Q: What chemical problem does this site pose? The target is the S-protein homolog from Linum, and the binder is a nanobody, with each chain numbered sequentially from its first residue.

Target: MTRSKPAVSQAKLLVTVTLATILFMARPTIQRTACVRNDLSDRILIVHCRSADDNLHAHLLDVKANISWSFNDNSELVRLTFFRCRLAVEDKRLSFNAYYQGTDIGGYDIEWSVRDDGVYLVTGDGNVESSPRQEWN

Starting nanobody: QVKLEESGGGLVQAGGSLRLSCAASGRTFGILIMGWFRQTPGKERELVAAITNDGLSTHYADSVKGRFTISRDNAKSTVYLQMNSLKPEDTAVYYCAAIGEDLRWDYWGPGTQVTVSS

Modelled complex:
């Protein structure tokens, strides 16, 4: 004698598995953007940003031009994501961290304003910080 | 340790074309950007065009946009400036130059004369 299982019990099991699978698969993917803008009064800016894995190459930026790039934080905790930028104007030099995973620098749109006295973070409300994060050397 | 040599300069009528070449030799692995400057007597050198070592990014002065094209041949470490629709105002000594790892225009060629007659 073979007994069949009630169809209602199998249907409840499938719904539960499907709901759990949907919840595990509904994880949001978040992308960040960083930007370095030439806000110098009248000089071309040389910018070279890189991370451990990415070389964004050197660029020449006219006044009010920018370089921007998109990235995600490392999903594996072997090494934190960071970008470091080297800046040059004539004989002056400046290096700074444009992004470091786990810091409170900006939201998902990180903006740096390069000015005659140094590099400034633009906050999420569009205001420029009152002092530079790094001065020219 | 890096030597730059220009060629292709000369005399041309207004509206004509010239192609400048710059060959890089020596320890070229540290070059990040190559470009062309020009200079007339009594004036500072002017950046005309630049290209990254991978060839993917270029820069042009406003005065030459649409008329000049910079390109490179990675196999030969050679950069070209195609100059079209030349004007008498383009008359200058043209210098090939390069930016190394210190982000300075450290390397310069001896220059080649371009003369555009009206």
């Amino acid at each position: 004698m073979t007994r069949s299982k009630p169809a209602v019990s199998q249907a409840k099991l499938l719904v539960t598995v499907t709901l759990a699978t949907i919840l595990f698969m509904a994880r949001p993917t978040i992308q960040r953007t960083a930007c370095v803008r030439n806000d110098l009064s009248d000089r071309i800016l040389i910018v070279h940003c890189r991370s451990a894995d990415d070389n964004l190459h050197a660029h020449l930026l006219d006044v009010k031009a920018n370089i921007s790039w998109s990235f995600n934080d490392n999903s594996e905790l072997v090494r934190l994501t960071f970008f470091r930028c080297r800046l040059a104007v004539e004989d002056k030099r400046l290096s700074f961290n444009a992004y470091y995973q786990g810091t409170d620098i900006g939201g998902y749109d990180i903006e740096w304003s390069v000015r005659d006295d140094g590099v400034y973070l633009v906050t999420g409300d569009g205001n420029v910080e009152s002092s530079p994060r790094q001065e020219w050397n | 340790q890096v030597k730059l040599e220009e060629s292709g300069g000369g005399l041309v009528q207004a509206g004509g074309s010239l192609r400048l070449s710059c060959a890089a030799s020596g320890r070229t692995f540290g070059i990040l950007i190559m470009g062309w400057f020009r200079q007339t007597p009594g004036k500072e050198r002017e950046l005309v065009a630049a290209i990254t070592n991978d060839g993917l990014s270029t820069h042009y002065a406003d005065s030459v946009k649409g008329r000049f094209t910079i390109s490179r041949d990675n196999a030969k470490s050679t950069v070209y400036l195609q100059m079209n629709s030349l004007k008498p105002e383009d008359t200058a000594v043209y210098y090939c130059a390069a930016i190394g790892e210190d982000l300075r225009w450290d390397y310069w060629g001896p220059g080649t004369q371009v003369t555009v007659s009206s």

A: It mixes grease and charge at close quarters. The target offers an oily patch, I44, I46, A58, L60 and A88, edged by H48, H57 and H59 and by charged R86, R93, D91 and D62. A binder has to cover the oily part without stranding the charges. In the starting design, I33, L47, I99 and L103 lie against the oily part, while R104 forms a salt bridge with the target's D91. Everything here, poses and outcomes alike, is computed; nothing has been measured.

Q: Round one swaps I31T/N53W/I99L. In the binder, I31 (CDR1) and N53 (CDR2) have no steady target contact, while I99 (CDR3) packs against the target's I46. Does this disrupt the association?

A: No, the prediction is that association is promoted, so all three swaps enter the working design. W53 now lies against the target's H57, L99 keeps I46, and L103 also reaches H48. The broad aromatic ring at 53 probably helps by covering surface that N53 left open, though the three swaps can't be separated.

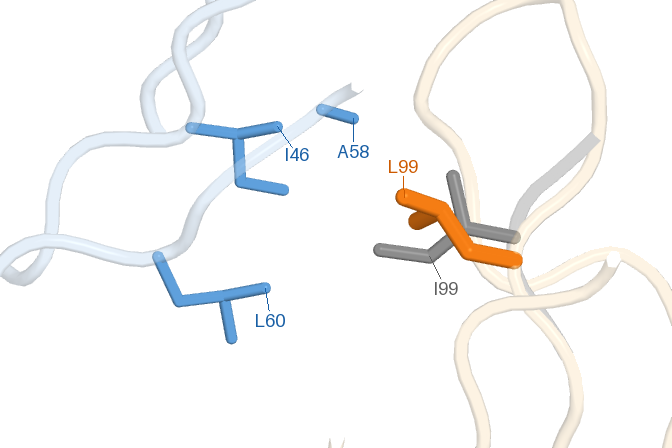
I99L in close-up, old side chain gray and new one orange, with the target's I46, A58 and L60 in blue. Throughout, dashed lines are the polar contacts of just the one model drawn; the text goes by what most predictions agree on, which may be fewer bonds.

Q: Next, E101Q/R104E, both in CDR3. E101 hydrogen-bonds to the target's R86 through its own backbone. R104 pairs with D91 and also packs on R93, despite the like charge. Is the variant a stronger or a weaker candidate?

A: Weaker, by prediction, so the working design stays as it was. Q101 keeps the backbone bond, while E104 drops D91 and forms a salt bridge with R93 instead. The likely cost is that D91 loses its positive partner and now sits near another negative charge.

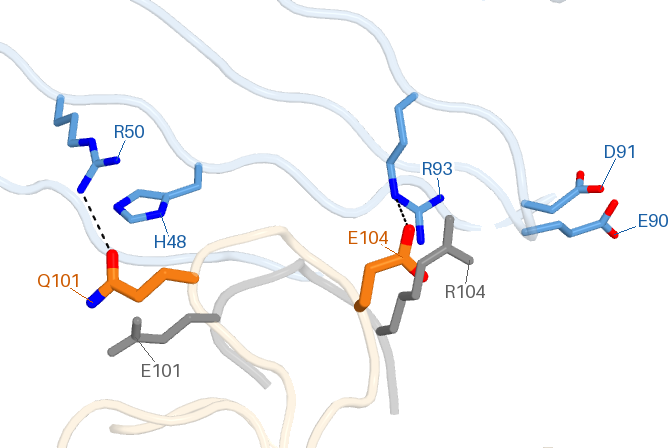
R104E and E101Q, with the target's H48, R50, E90, D91 and R93.

Q: Round three is I33P/T52I/L103F. I33 (CDR1) packs on the target's A58 and L60, and T52 (CDR2) only grazes A58 and H59. L103 (CDR3) covers I46, H48, R86 and A88, and its backbone bonds to R93. Better, worse or tie?

A: Worse, and by a wide margin in the prediction; nothing is carried forward. The model finds no reliable placement for the new side chains, so contacts can't explain the drop. Proline's rigidity in CDR1 is one suspect, but F103 and I52 changed too.

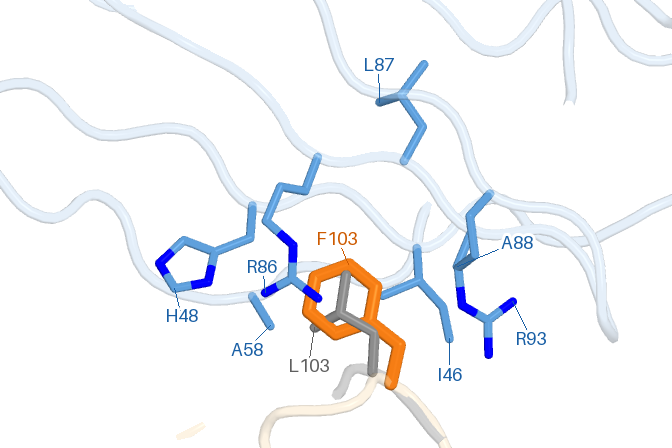
L103F, with the target's I46, H48, A58, R86, L87, A88 and R93.

Q: Now L103K/R104P. That replaces the leucine lying over I46, H48, R86 and A88, and the arginine paired with the target's D91. Should this pair go into an affinity-maturation round?

A: No; it is predicted to undermine binding severely, and the working design is unchanged. The new pose is too uncertain to read contact by contact. Still, proline has no charge to offer D91, and a lysine at 103 would bring positive charge toward the target's R86 and R93.

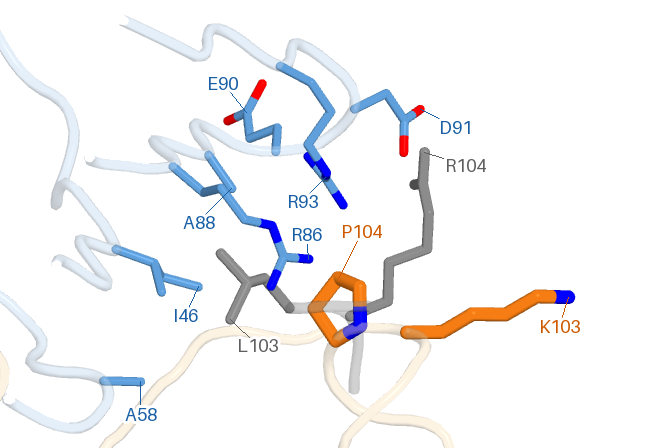
L103K and R104P, laid onto the earlier design's pose, with the target's I46, A58, R86, A88, E90, D91 and R93.

Q: Then I33W/L99Y, two aromatics for two aliphatics. I33 packs on the target's A58 and L60, and L99 on I46. Is binding preserved?

A: No, it's predicted to be greatly reduced, and both swaps are dropped. Neither new side chain has a dependable modelled position. The inference is one of size: both rings are much bulkier than what they replace, and there may be no room for them.

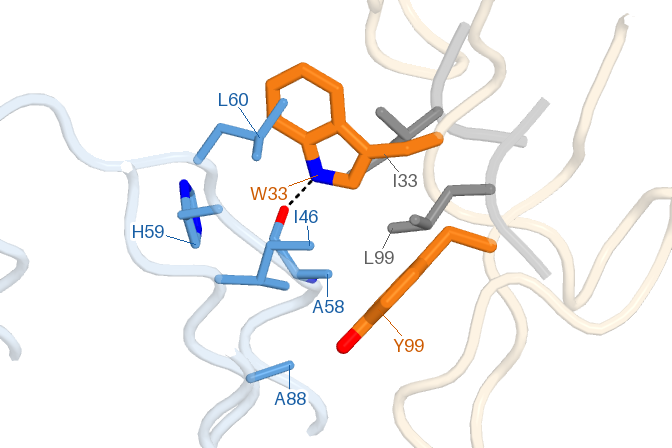
I33W and L99Y, with the target's I46, A58, H59, L60 and A88.

Q: Round six makes three small changes, T52G/D54S/E101D. T52 grazes the target's A58 and H59, D54 has no steady contact in the working design, and E101 holds R86 through its backbone. Does this disrupt association?

A: No, association is predicted to be promoted, and the working design takes on all three. D101 keeps the backbone bond to R86, while G52 and S54 touch nothing steadily. The visible gain is next door: W53's side chain now hydrogen-bonds to the backbone of the target's A58 and packs on H59. Trimming T52 to glycine may give that ring more freedom, but no single swap is isolated.

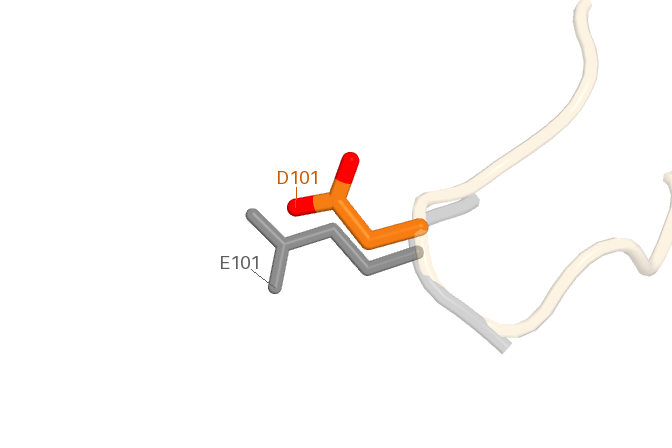
E101D; no target residue is close enough to be drawn.

Q: Next, I51K/L99S/L103F. I51 (CDR2) sits at the fringe of the target's L60, L99 packs on I46, and L103 has its four packing partners plus the backbone bond to R93. Stronger or weaker?

A: Much weaker, by prediction, so the working design stands. F103 still packs on I46, H48, R86 and A88 but loses the backbone bond to R93. S99 lets go of I46, and W53 loses both A58 and H59. A small polar serine is a poor match for oily I46, which probably accounts for part of the loss.

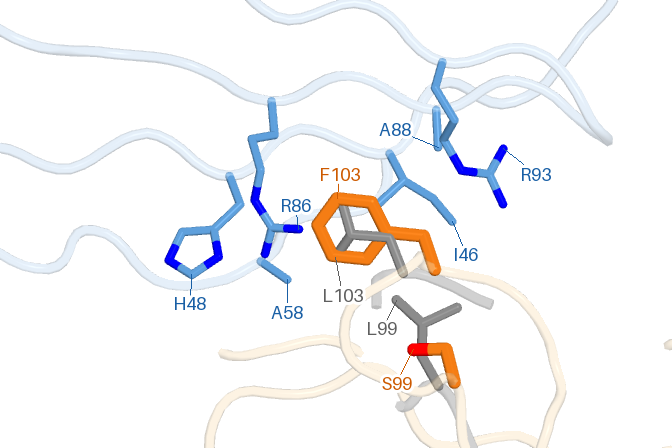
L103F and L99S, with the target's I46, H48, A58, R86, A88 and R93.

Q: Round eight looks conservative: T31S/D102E/R104K. T31 is at the edge of the target's H57, D102 lightly touches R86 and R93, and R104 pairs with D91. Better, worse or tie?

A: Worse, and predicted to be far worse; the working design doesn't move. Every charge is kept, so charge alone can't be the explanation. The model doesn't place the new side chains reliably, and the contacts leave the cause open.

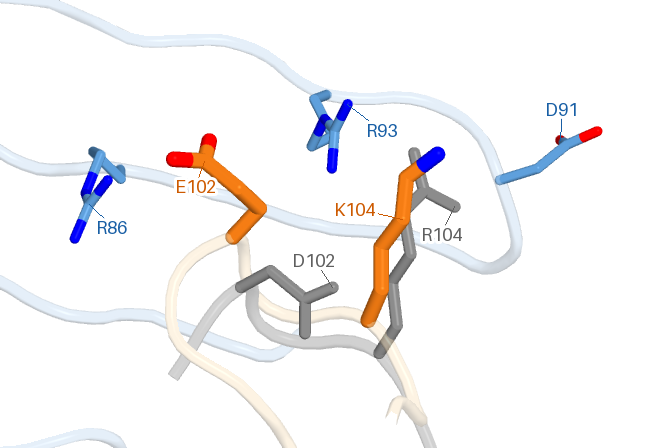
R104K and D102E, with the target's R86, D91 and R93.

Q: Now three neighbours in CDR3 at once, D102Y/L103E/R104W. D102 has only light contact with the target's R86 and R93, L103 covers the oily patch, and R104 holds D91. Should it go forward for maturation?

A: No; binding is predicted to suffer badly, and all three are left out. E103 gains a salt bridge with R86 and a hydrogen bond to H48, but no longer packs on A88. W104 lies against D91 and R93 without the salt bridge. New polar bonds evidently don't compensate, perhaps because a charged side chain now sits where the patch is oily.

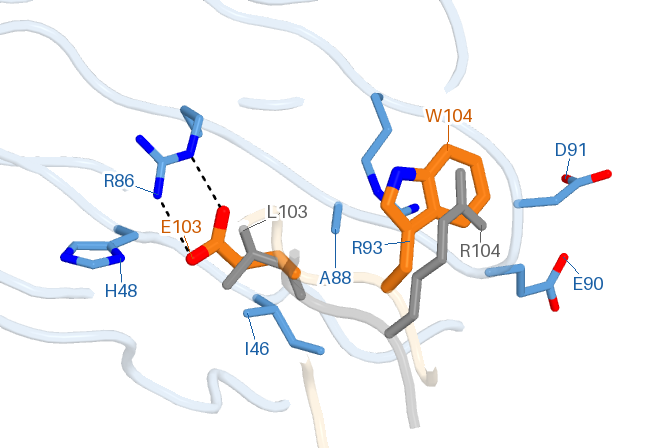
L103E and R104W, with the target's I46, H48, R86, A88, E90, D91 and R93.

Q: Round ten is L99P/R104Y. L99 packs on the target's I46, and R104 makes the salt bridge with D91. Is binding preserved?

A: No, the prediction is a large reduction, and the working design is kept. The pose is too unsure to give new contacts. Tyrosine carries no positive charge for D91, which is a plausible part of the loss, with P99 as the other candidate.

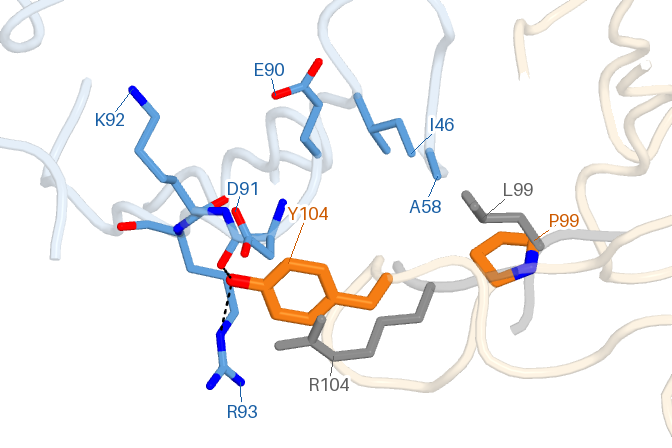
R104Y and L99P, with the target's I46, A58, E90, D91, K92 and R93.

Q: Next, T58S/L103Y/R104K. T58 (CDR2) brushes the target's L60 and D62, L103 packs on I46, H48, R86 and A88, and R104 pairs with D91. Does this disrupt association?

A: Yes, association is predicted to be strongly disrupted, and nothing is carried over. Y103 keeps all four packing partners and adds a hydrogen bond to H48, but the backbone bond to R93 is gone. So are D101's bond to R86 and W53's contacts with A58 and H59. K104 keeps its charge yet only skims D91, so the lost salt bridge is a likely contributor.

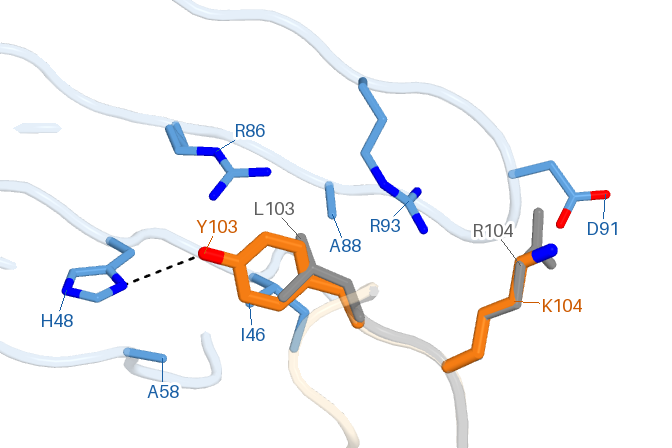
L103Y and R104K, with the old binder laid onto the new pose and the target's I46, H48, A58, R86, A88, D91 and R93.

Q: Round twelve is G30S/I51M. G30 (CDR1) has no steady contact, and I51 (CDR2) only grazes the target's L60. Stronger or weaker?

A: Stronger, by prediction, and both swaps join the working design. S30 still touches nothing, and M51 still only grazes L60. The one new contact is indirect: framework L47 again packs on the target's I44. That is a thin explanation, so the cause stays open.

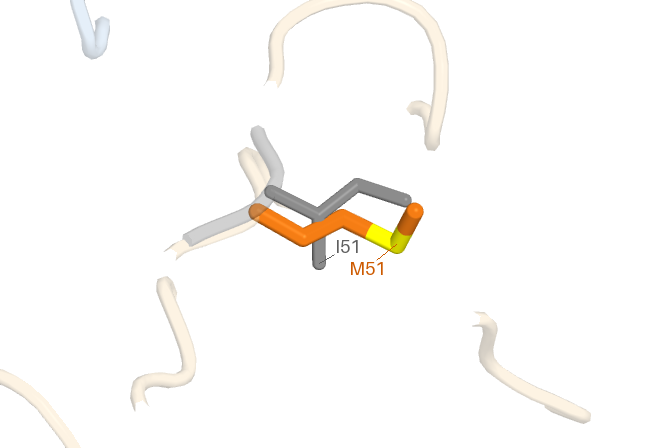
I51M; no target residue is close enough to be drawn.

Q: Then M51V/W53F/L103W. M51 sits near the target's L60. W53 hydrogen-bonds to the backbone of A58 and packs on H59, and L103 covers its usual four residues. Better, worse or tie?

A: Worse, with a large predicted loss, so the working design is retained. No new contacts can be read with confidence. Phenylalanine keeps a ring at 53 but can't make tryptophan's side-chain hydrogen bond, which may matter; the much larger W103 is an equally good suspect.

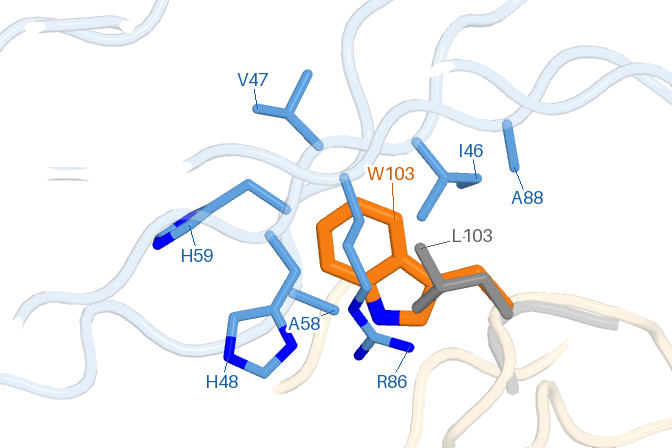
L103W, laid onto the earlier design's pose, with the target's I46, V47, H48, A58, H59, R86 and A88.

Q: Now I33T/D102L/R104K. I33 packs on the target's A58, H59 and L60, D102 lightly touches R86 and R93, and R104 pairs with D91. Should it go into a maturation round?

A: No; it is predicted to weaken binding heavily, and the working design holds. T33 keeps only L60, and K104 loses D91 altogether. L102 gains a backbone bond to R93, and W53 shifts from A58 and H59 to H57. The smaller, more polar T33 probably covers the oily patch less well.

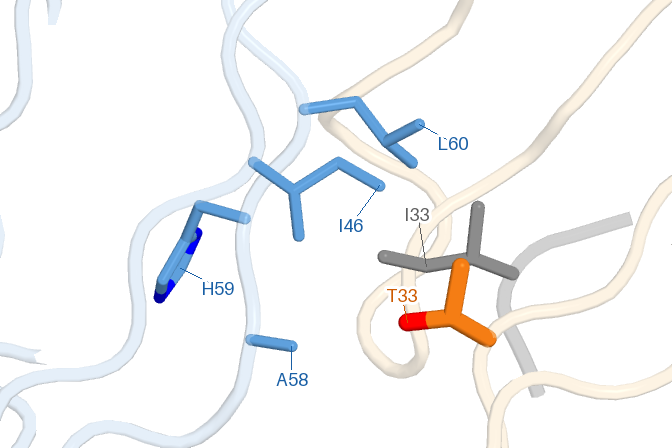
I33T, with the target's I46, A58, H59 and L60.

Q: Next, L103Y/R104E. L103 packs on the target's I46, H48, R86 and A88 with a backbone bond to R93, and R104 pairs with D91. Is binding preserved?

A: No, it's predicted to fall sharply, and neither swap is kept. Y103 retains every one of those contacts and adds a hydrogen bond to H48. E104 pairs with R93 instead of D91, while L47 loses I44 and D101 loses R86. With position 103 still so well engaged, the reversed charge at 104 is the likelier culprit, though not a proven one.

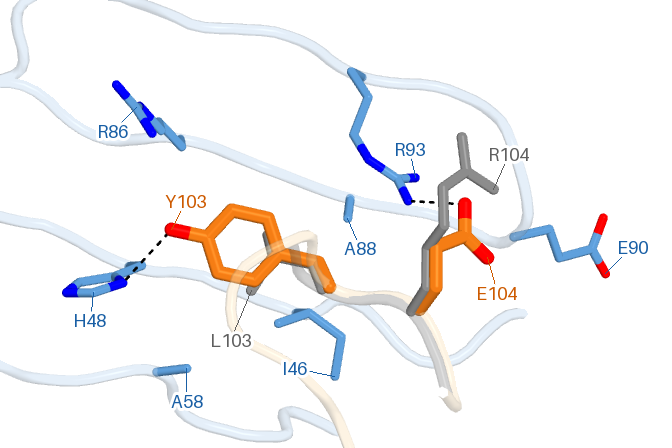
L103Y and R104E, with the old binder laid onto the new pose and the target's I46, H48, A58, R86, A88, E90 and R93.

Q: And D102S/R104I? D102 has light contact with the target's R86 and R93, and R104 holds D91 while packing on R93. Does it disrupt association?

A: Yes, severe disruption is predicted, and the working design stays put. S102 touches the same two residues as lightly as before. I104 barely reaches R93 and has no charge for D91, so the missing salt bridge is the probable reason.

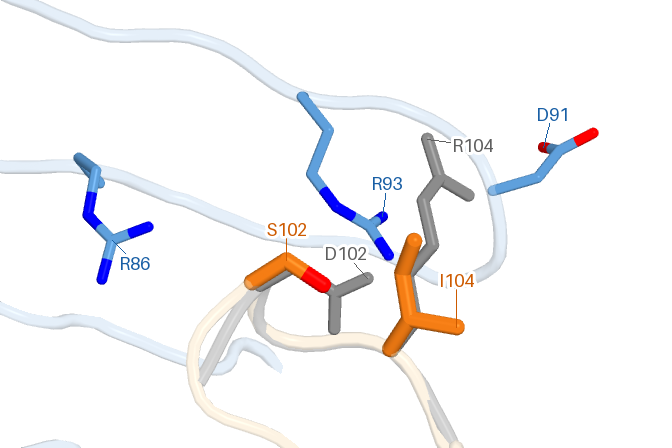
R104I and D102S, with the target's R86, D91 and R93.

Q: Which design is the overall best, then?

A: The one that emerged from round twelve, predicted to bind far better than the start. It carries G30S/I31T/I51M/T52G/N53W/D54S/I99L/E101D, and its modelled interface is only moderately certain.

Final nanobody: QVKLEESGGGLVQAGGSLRLSCAASGRTFSTLIMGWFRQTPGKERELVAAMGWSGLSTHYADSVKGRFTISRDNAKSTVYLQMNSLKPEDTAVYYCAALGDDLRWDYWGPGTQVTVSS

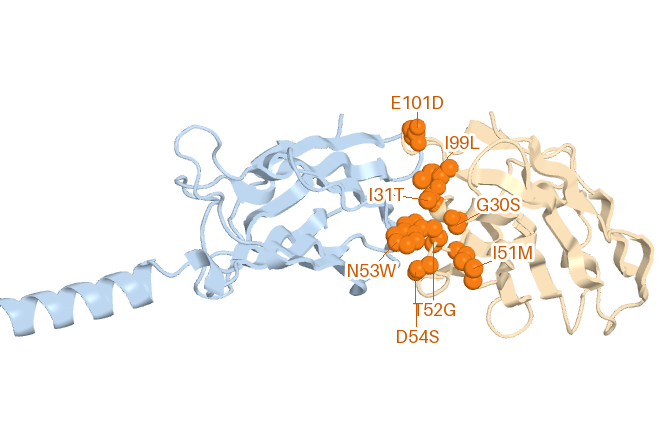
The whole final complex, target pale blue and binder pale orange, with the side chains that differ from the start as orange spheres.

Q: What does this target want from a binder?

A: The predictions favor a compact aliphatic core with one well-placed positive charge beside it. At 103, leucine covers the target's I46, H48, R86 and A88; F, K, E, Y and W all came with large predicted losses, even where much of the packing survived. At 33, isoleucine suits A58, H59 and L60, and P, W and T all fared badly. At 99, leucine sits well on I46, while Y, S and P did not help. At 104, keep arginine for D91: E, P, K, W, Y and I all accompanied losses, and lysine's failures suggest that charge alone isn't enough. Tryptophan at 53 appears useful against A58 and H59, and aspartate at 101 is compatible with the backbone bond to R86. At 102, aspartate is the safe choice, since E, Y, L and S all appeared in losing variants, though its own contacts are light.

What to avoid is bulk, polarity or proline in the core, and a neutral or negative side chain facing D91. The doubt is that every round combined swaps, so these are patterns across variants, not isolated effects.